# Redesigning a nanobody against a CSD domain-containing protein

Target, a CSD domain-containing protein: MADREVGTVKWFNDAKGYGFIQRDSGPDVFVHYRAIRGEGHRSLVEGQKVEFSVIQGQKGLQAEDVAKV

Starting nanobody, numbered sequentially along its chain: DVQLVESGGGLVQPGGSLRLSCAASGRTDSIFFMGWFRQAPGKAREFVVAISNYGDKMDAVSLEGRFTISRDNAKNTVYLQINSLRPEDTAVYYCASGLLSGDGFPWELEAYAYWGQGTLVTVSS

All structures and changes in binding described here are computed predictions, not measurements.

## 1. What happens with D56S and F105L?

The ranking stays about level, so the starting sequence remains the working design. In the binder's CDR2, serine gives up a salt bridge to target K10, but hydrogen bonds to target D28, whose negative charge sat close to the aspartate's. In CDR3, leucine keeps target Y18 while losing F30 and H32. Gains and losses may cancel.

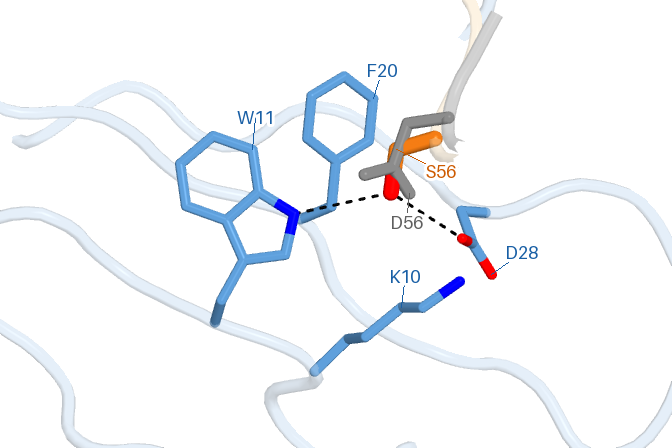
D56S near target K10, W11, F20 and D28, with the old side chain gray, the new one orange and target residues blue. Here and below, any dashes link polar atoms that lie close in one sampled model; the text follows the consensus of the predictions, so the two can differ.

## 2. What if F105L is paired with F32L?

This pair ranks better and becomes the working design. L32, in CDR1, rests against target W11 and K16 as phenylalanine did, while L105 again keeps only Y18. Binder S101 gains a backbone hydrogen bond to target K16, and P106 reaches target F30. Smaller hydrophobic side chains may let the loops settle differently, though neither replacement is tested alone.

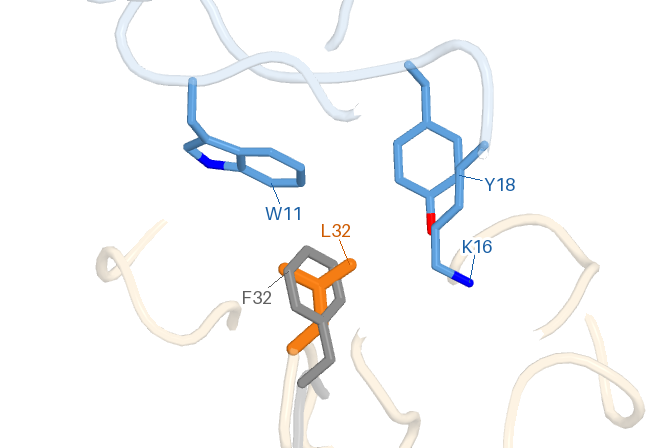
F32L with target W11, K16 and Y18.

## 3. How do Y54A and L100M fare?

They make little difference to the ranking and are not kept. Alanine in CDR2 loses the ring's contact with target K10 and W11 but retains the backbone hydrogen bond to K10. In CDR3, M100 makes a backbone hydrogen bond to target N13, which leucine only grazed, perhaps offsetting the loss.

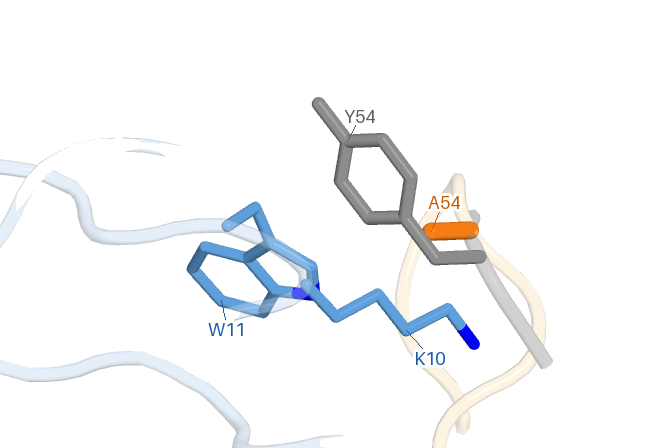
Y54A with target K10 and W11.

## 4. What comes of M34V, K57T and D103S?

The modelled interaction gets stronger, and all three join the working design. The contacts do not explain why. Position 34 in CDR1 has no lasting contact with the target, while 57 in CDR2 only brushes target F20 and 103 in CDR3 only brushes K16, both before and after.

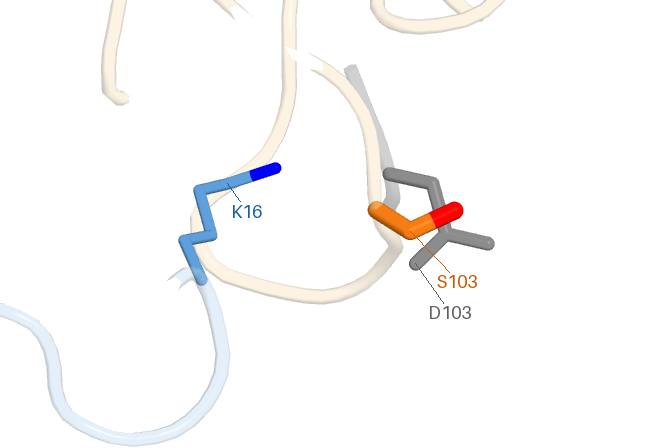
D103S beside target K16.

## 5. What do L32F and L99T change?

The result is a poorer predicted binder and is set aside. Binder L32 now also reaches target Y18, a contact that phenylalanine loses. T99 in CDR3 preserves the backbone hydrogen bond to target K16, but its neighbors L100 and S101 lose theirs to target N13 and K16. Either replacement could be unsettling the loop.

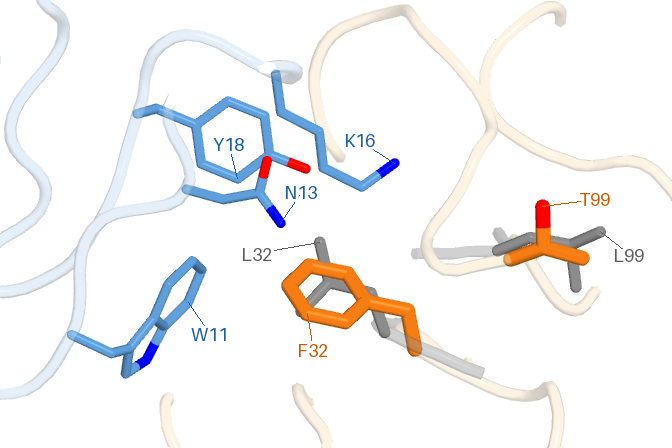
L32F and L99T with target W11, N13, K16 and Y18.

## 6. What does D56S do alone?

It ranks worse, so aspartate stays. Serine hydrogen bonds to target D28 but loses the salt bridge to K10 and, unlike in round 1, the hydrogen bond to W11. Binder L100 and S101 also lose their backbone bonds to the target. Serine may be too short to hold W11 reliably.

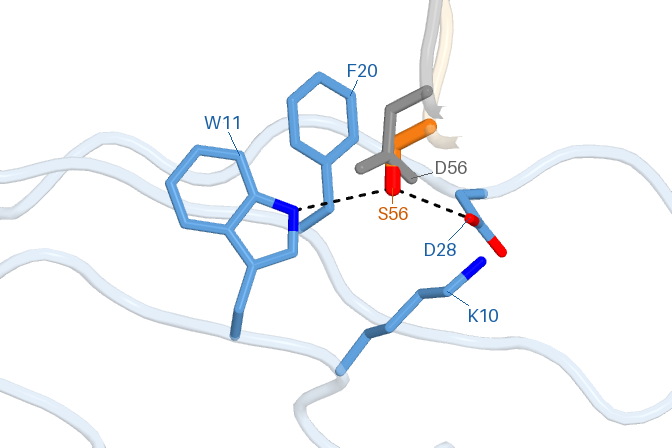
D56S with target K10, W11, F20 and D28.

## 7. What follows from L32G, Y54N and D56G?

The variant ranks far worse and is dropped, with no reliable placement on the target. All three original side chains touched target W11, and binder D56 also paired with target K10. Glycine has no side chain to offer and loosens loops, so the combination plausibly removes too much support at once.

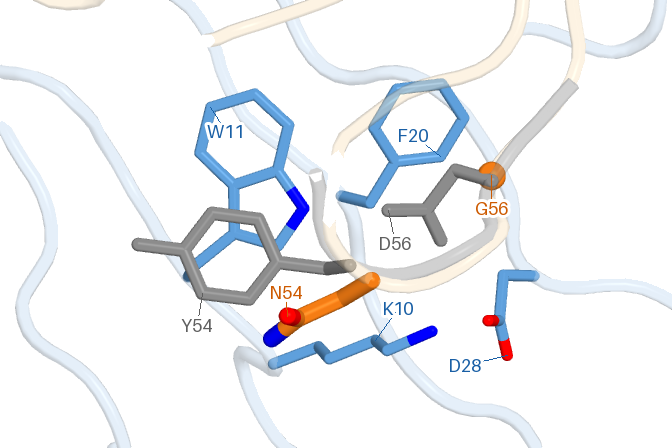
D56G and Y54N, overlaid on the earlier design's pose, with target K10, W11, F20 and D28.

## 8. Where do Y54T and M58L lead?

Predicted binding is about the same, and the working design stands. Threonine trades the ring's contact with target W11 for a hydrogen bond to it. L58, in CDR2, still covers target F20 and F30 but no longer meets K59. Leucine's hydrophobic side chain seems a reasonable match for those aromatic rings.

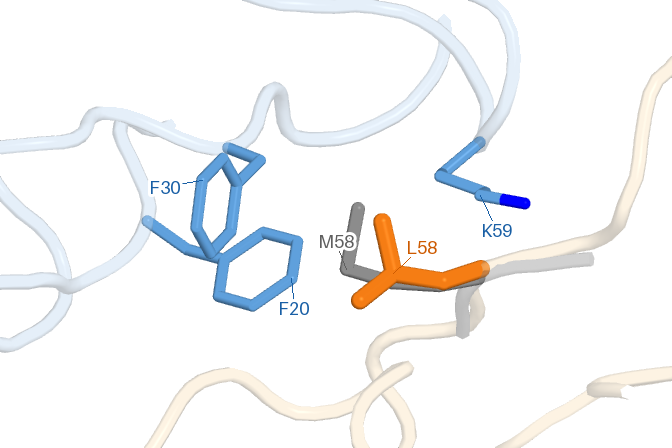
M58L with target F20, F30 and K59.

## 9. How does Y54N behave by itself?

The modelled interaction gets weaker, so tyrosine remains. Asparagine keeps both the backbone bond to target K10 and the contact with W11, but binder F33 loses target W11 and S101 loses its bond to K16. Size alone is an unlikely cause, since variants carrying alanine or threonine here held level.

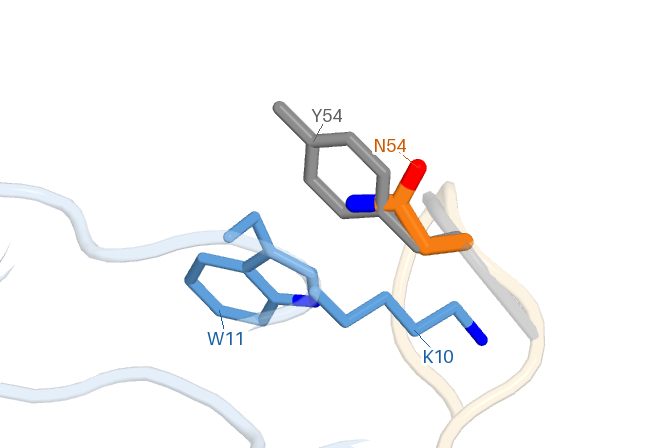
Y54N beside target K10 and W11.

## 10. What about D56S, M58L and L100E together?

This combination ranks worse and is not carried forward. Binder S56 again lacks the bonds to target K10 and W11, and L58 loses target K59. E100 gives up the backbone bond to target N13 and forms no salt bridge with nearby K16. D56S was harmful alone and could account for the decline.

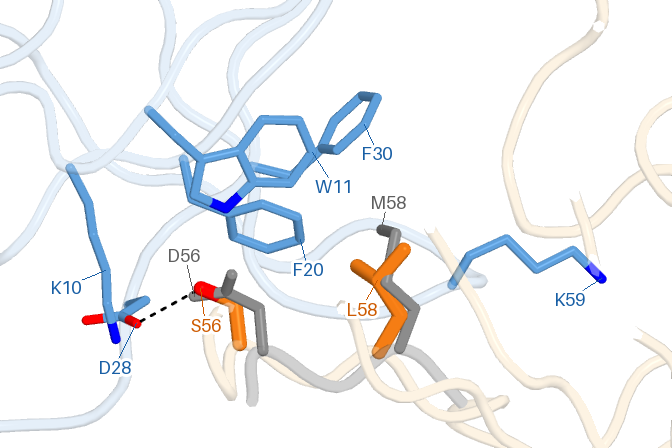
D56S and M58L with target K10, W11, F20, D28, F30 and K59.

## 11. What is the effect of D56E and D59G?

Together they give a better predicted binder, which becomes the working design. Glutamate keeps the salt bridge to target K10 and the hydrogen bond to W11, and its longer chain also lies against W11 and D28. Binder G59, in CDR2, preserves the backbone pairing with target K59. Either added reach or added flexibility could be helping.

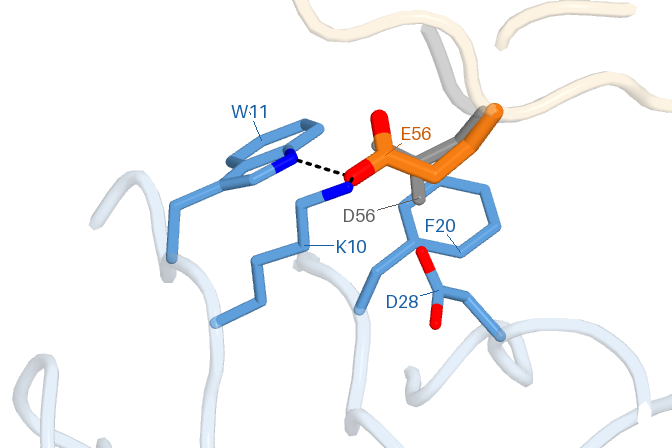
D56E with target K10, W11, F20 and D28.

## 12. How do Y54I, E56H and G104E play out?

Predicted binding falls steeply, no dependable pose emerges, and the variant is discarded. Histidine removes the negative charge facing target K10, isoleucine replaces the ring beside W11, and glutamate adds bulk and charge to CDR3 near target Y18. Their separate effects cannot be told apart.

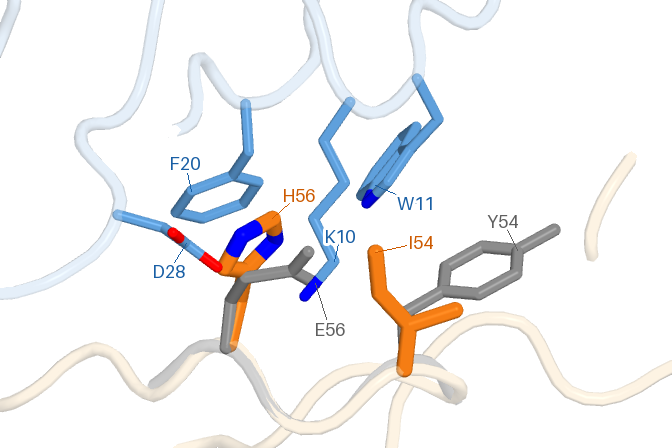
E56H and Y54I, overlaid on the earlier design's pose, with target K10, W11, F20 and D28.

## 13. What does E56D do?

The ranking hardly moves, and glutamate is retained. Aspartate has less contact with target W11 and D28 but makes the same salt bridge and hydrogen bond, while binder F33 and S101 regain target W11 and K16, respectively. This suggests that round 11 owed more to D59G than to the longer acid.

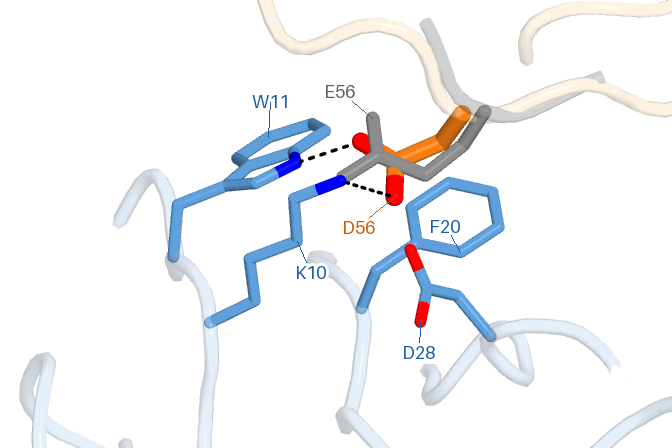
E56D with target K10, W11, F20 and D28.

## 14. What results from S52K, G102E and P106I?

This is a much poorer predicted binder, without a trustworthy pose, and it is left behind. In CDR2, a long, charged lysine replaces a serine that just grazed target W11. In CDR3, G102 made a backbone bond to target K16, and P106 lay against Y18 and F30. Replacing both glycine and proline may reshape that loop.

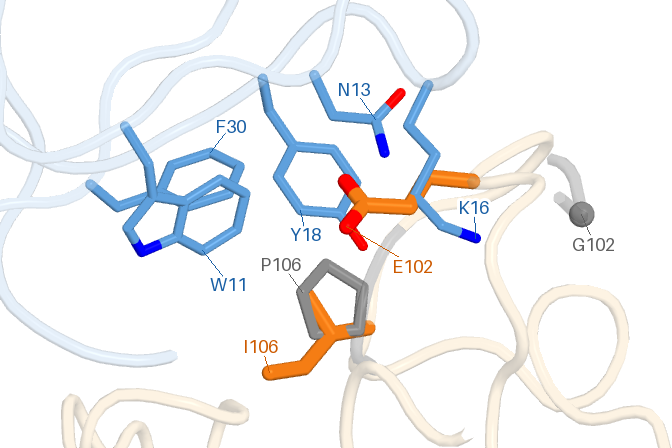
G102E and P106I, overlaid on the earlier design's pose, with target W11, N13, K16, Y18 and F30.

## 15. What do S52A and M58Q bring?

The modelled interaction weakens, and neither is kept. Alanine, like serine, scarcely meets target W11. Glutamine stays against target F20 and F30, exchanges K59 for G60 and hydrogen bonds to the backbone of L61, while binder Y54 loses target W11. Burying a polar amide against aromatic rings may cost more than the new bond returns.

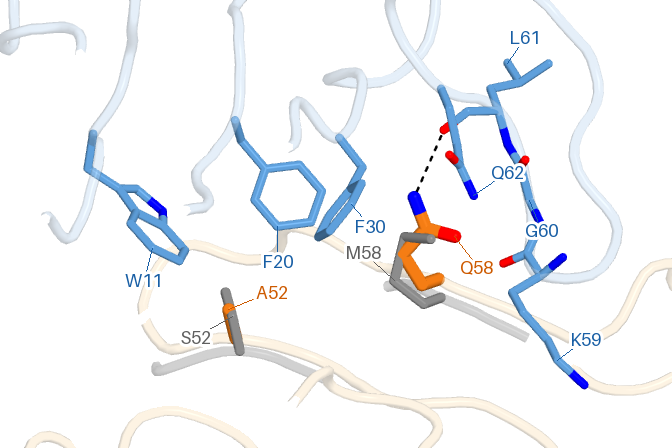
M58Q and S52A with target W11, F20, F30, K59, G60 and L61.

## 16. What happens with G98L?

It ranks better and enters the working design. Glycine at this CDR3 position made no persistent target contact, and leucine only skims target K16 and Y18. However, binder S101 and G104 regain backbone hydrogen bonds to those two residues, respectively. Leucine probably acts indirectly, by steadying the loop.

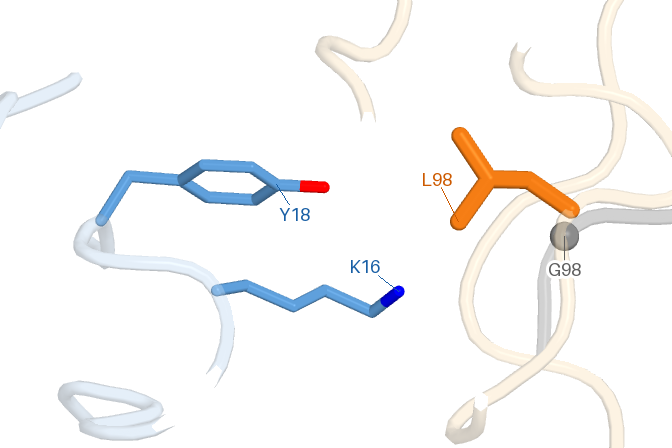
G98L near target K16 and Y18.

## 17. How do G59Q and G102Y compare with the glycines?

They rank worse, so both glycines stay. Binder Q59 keeps the backbone pairing with target K59 and G60, and Y102 keeps the backbone bond to target K16. Another bond to K16 shifts from binder S101 to L100. These small changes do not clearly explain the decline.

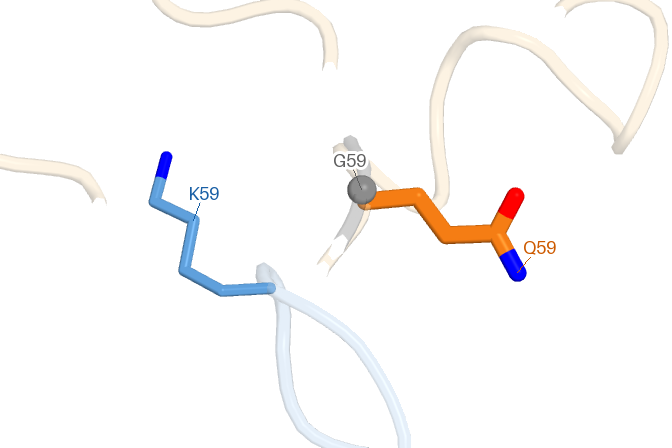
G59Q beside target K59.

## 18. What difference does E56N make?

Predicted binding is essentially unchanged, and the working design keeps glutamate. Asparagine loses the salt bridge to target K10 but still touches F20 and hydrogen bonds to both W11 and D28. Relieving the repulsion from D28 may compensate, so a negative charge appears optional here.

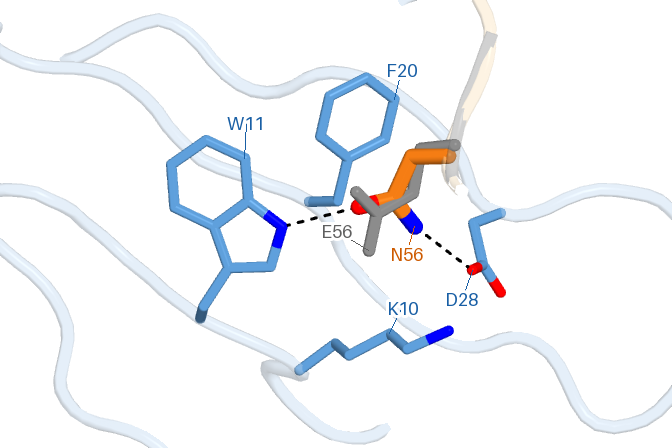
E56N with target K10, W11, F20 and D28.

## 19. What comes of L32F with G104S?

The pair ranks far worse and is not adopted. Phenylalanine touches more of the target, adding N13 and Y18, yet binder S104 loses glycine's backbone bond to Y18 and Y54 loses its bond to target K10. The larger ring may displace the loops, or serine may disfavor a turn that glycine allows.

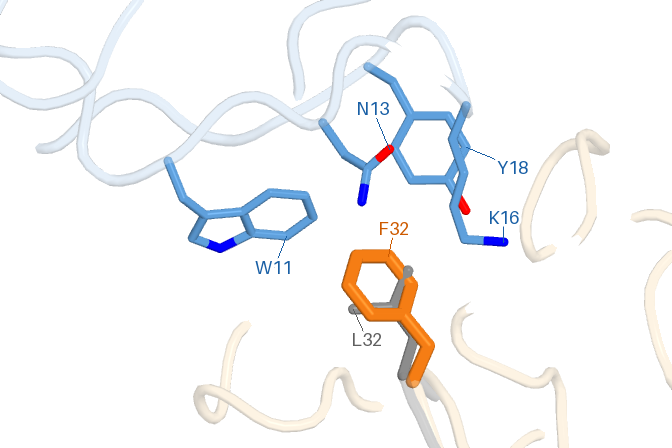
L32F with target W11, N13, K16 and Y18.

## What this target wants from a binder

The best design comes from round 16 and ranks far better than the start, with a confidently predicted interface. It carries F32L, M34V, D56E, K57T, D59G, G98L, D103S and F105L.

Final sequence: DVQLVESGGGLVQPGGSLRLSCAASGRTDSILFVGWFRQAPGKAREFVVAISNYGETMGAVSLEGRFTISRDNAKNTVYLQINSLRPEDTAVYYCASLLLSGSGLPWELEAYAYWGQGTLVTVSS

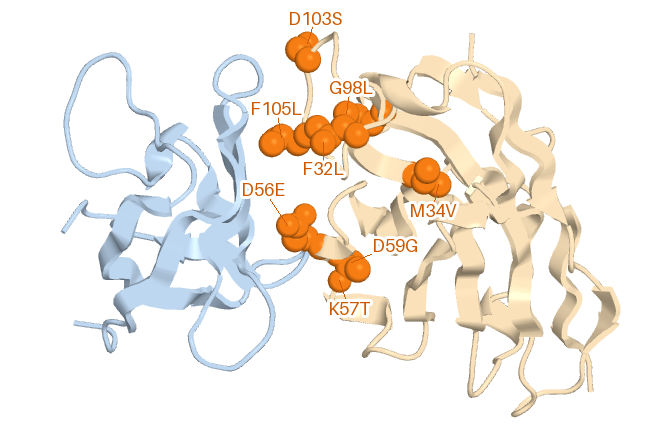
The final complex, with the target pale blue, the binder pale orange and side chains that differ from the start as orange spheres.

The predictions favor hydrophobic cover for the target's exposed aromatic rings. Binder L32 and Y54 meet target W11, M58 covers F20 and F30, and the binder's F33, L105, P106 and W107 together cover target Y18 and F30. At binder position 56, they favor glutamate, aspartate or asparagine, each able to hydrogen bond to target W11 while pairing with K10 or D28.

Backbone bonds carry much of the rest. Binder G59 and V61 pair with the target's Q58 to G60 loop, while L99, S101, G102 and G104 hold target K16 and Y18. The predictions favor leucine at binder position 98 and retaining glycine at 59, 102 and 104.

They disfavor asparagine at binder position 54 and serine at 56. Phenylalanine at 32, glutamine at 58 and replacements of those glycines also warrant caution, although each lost ground only in company with other changes.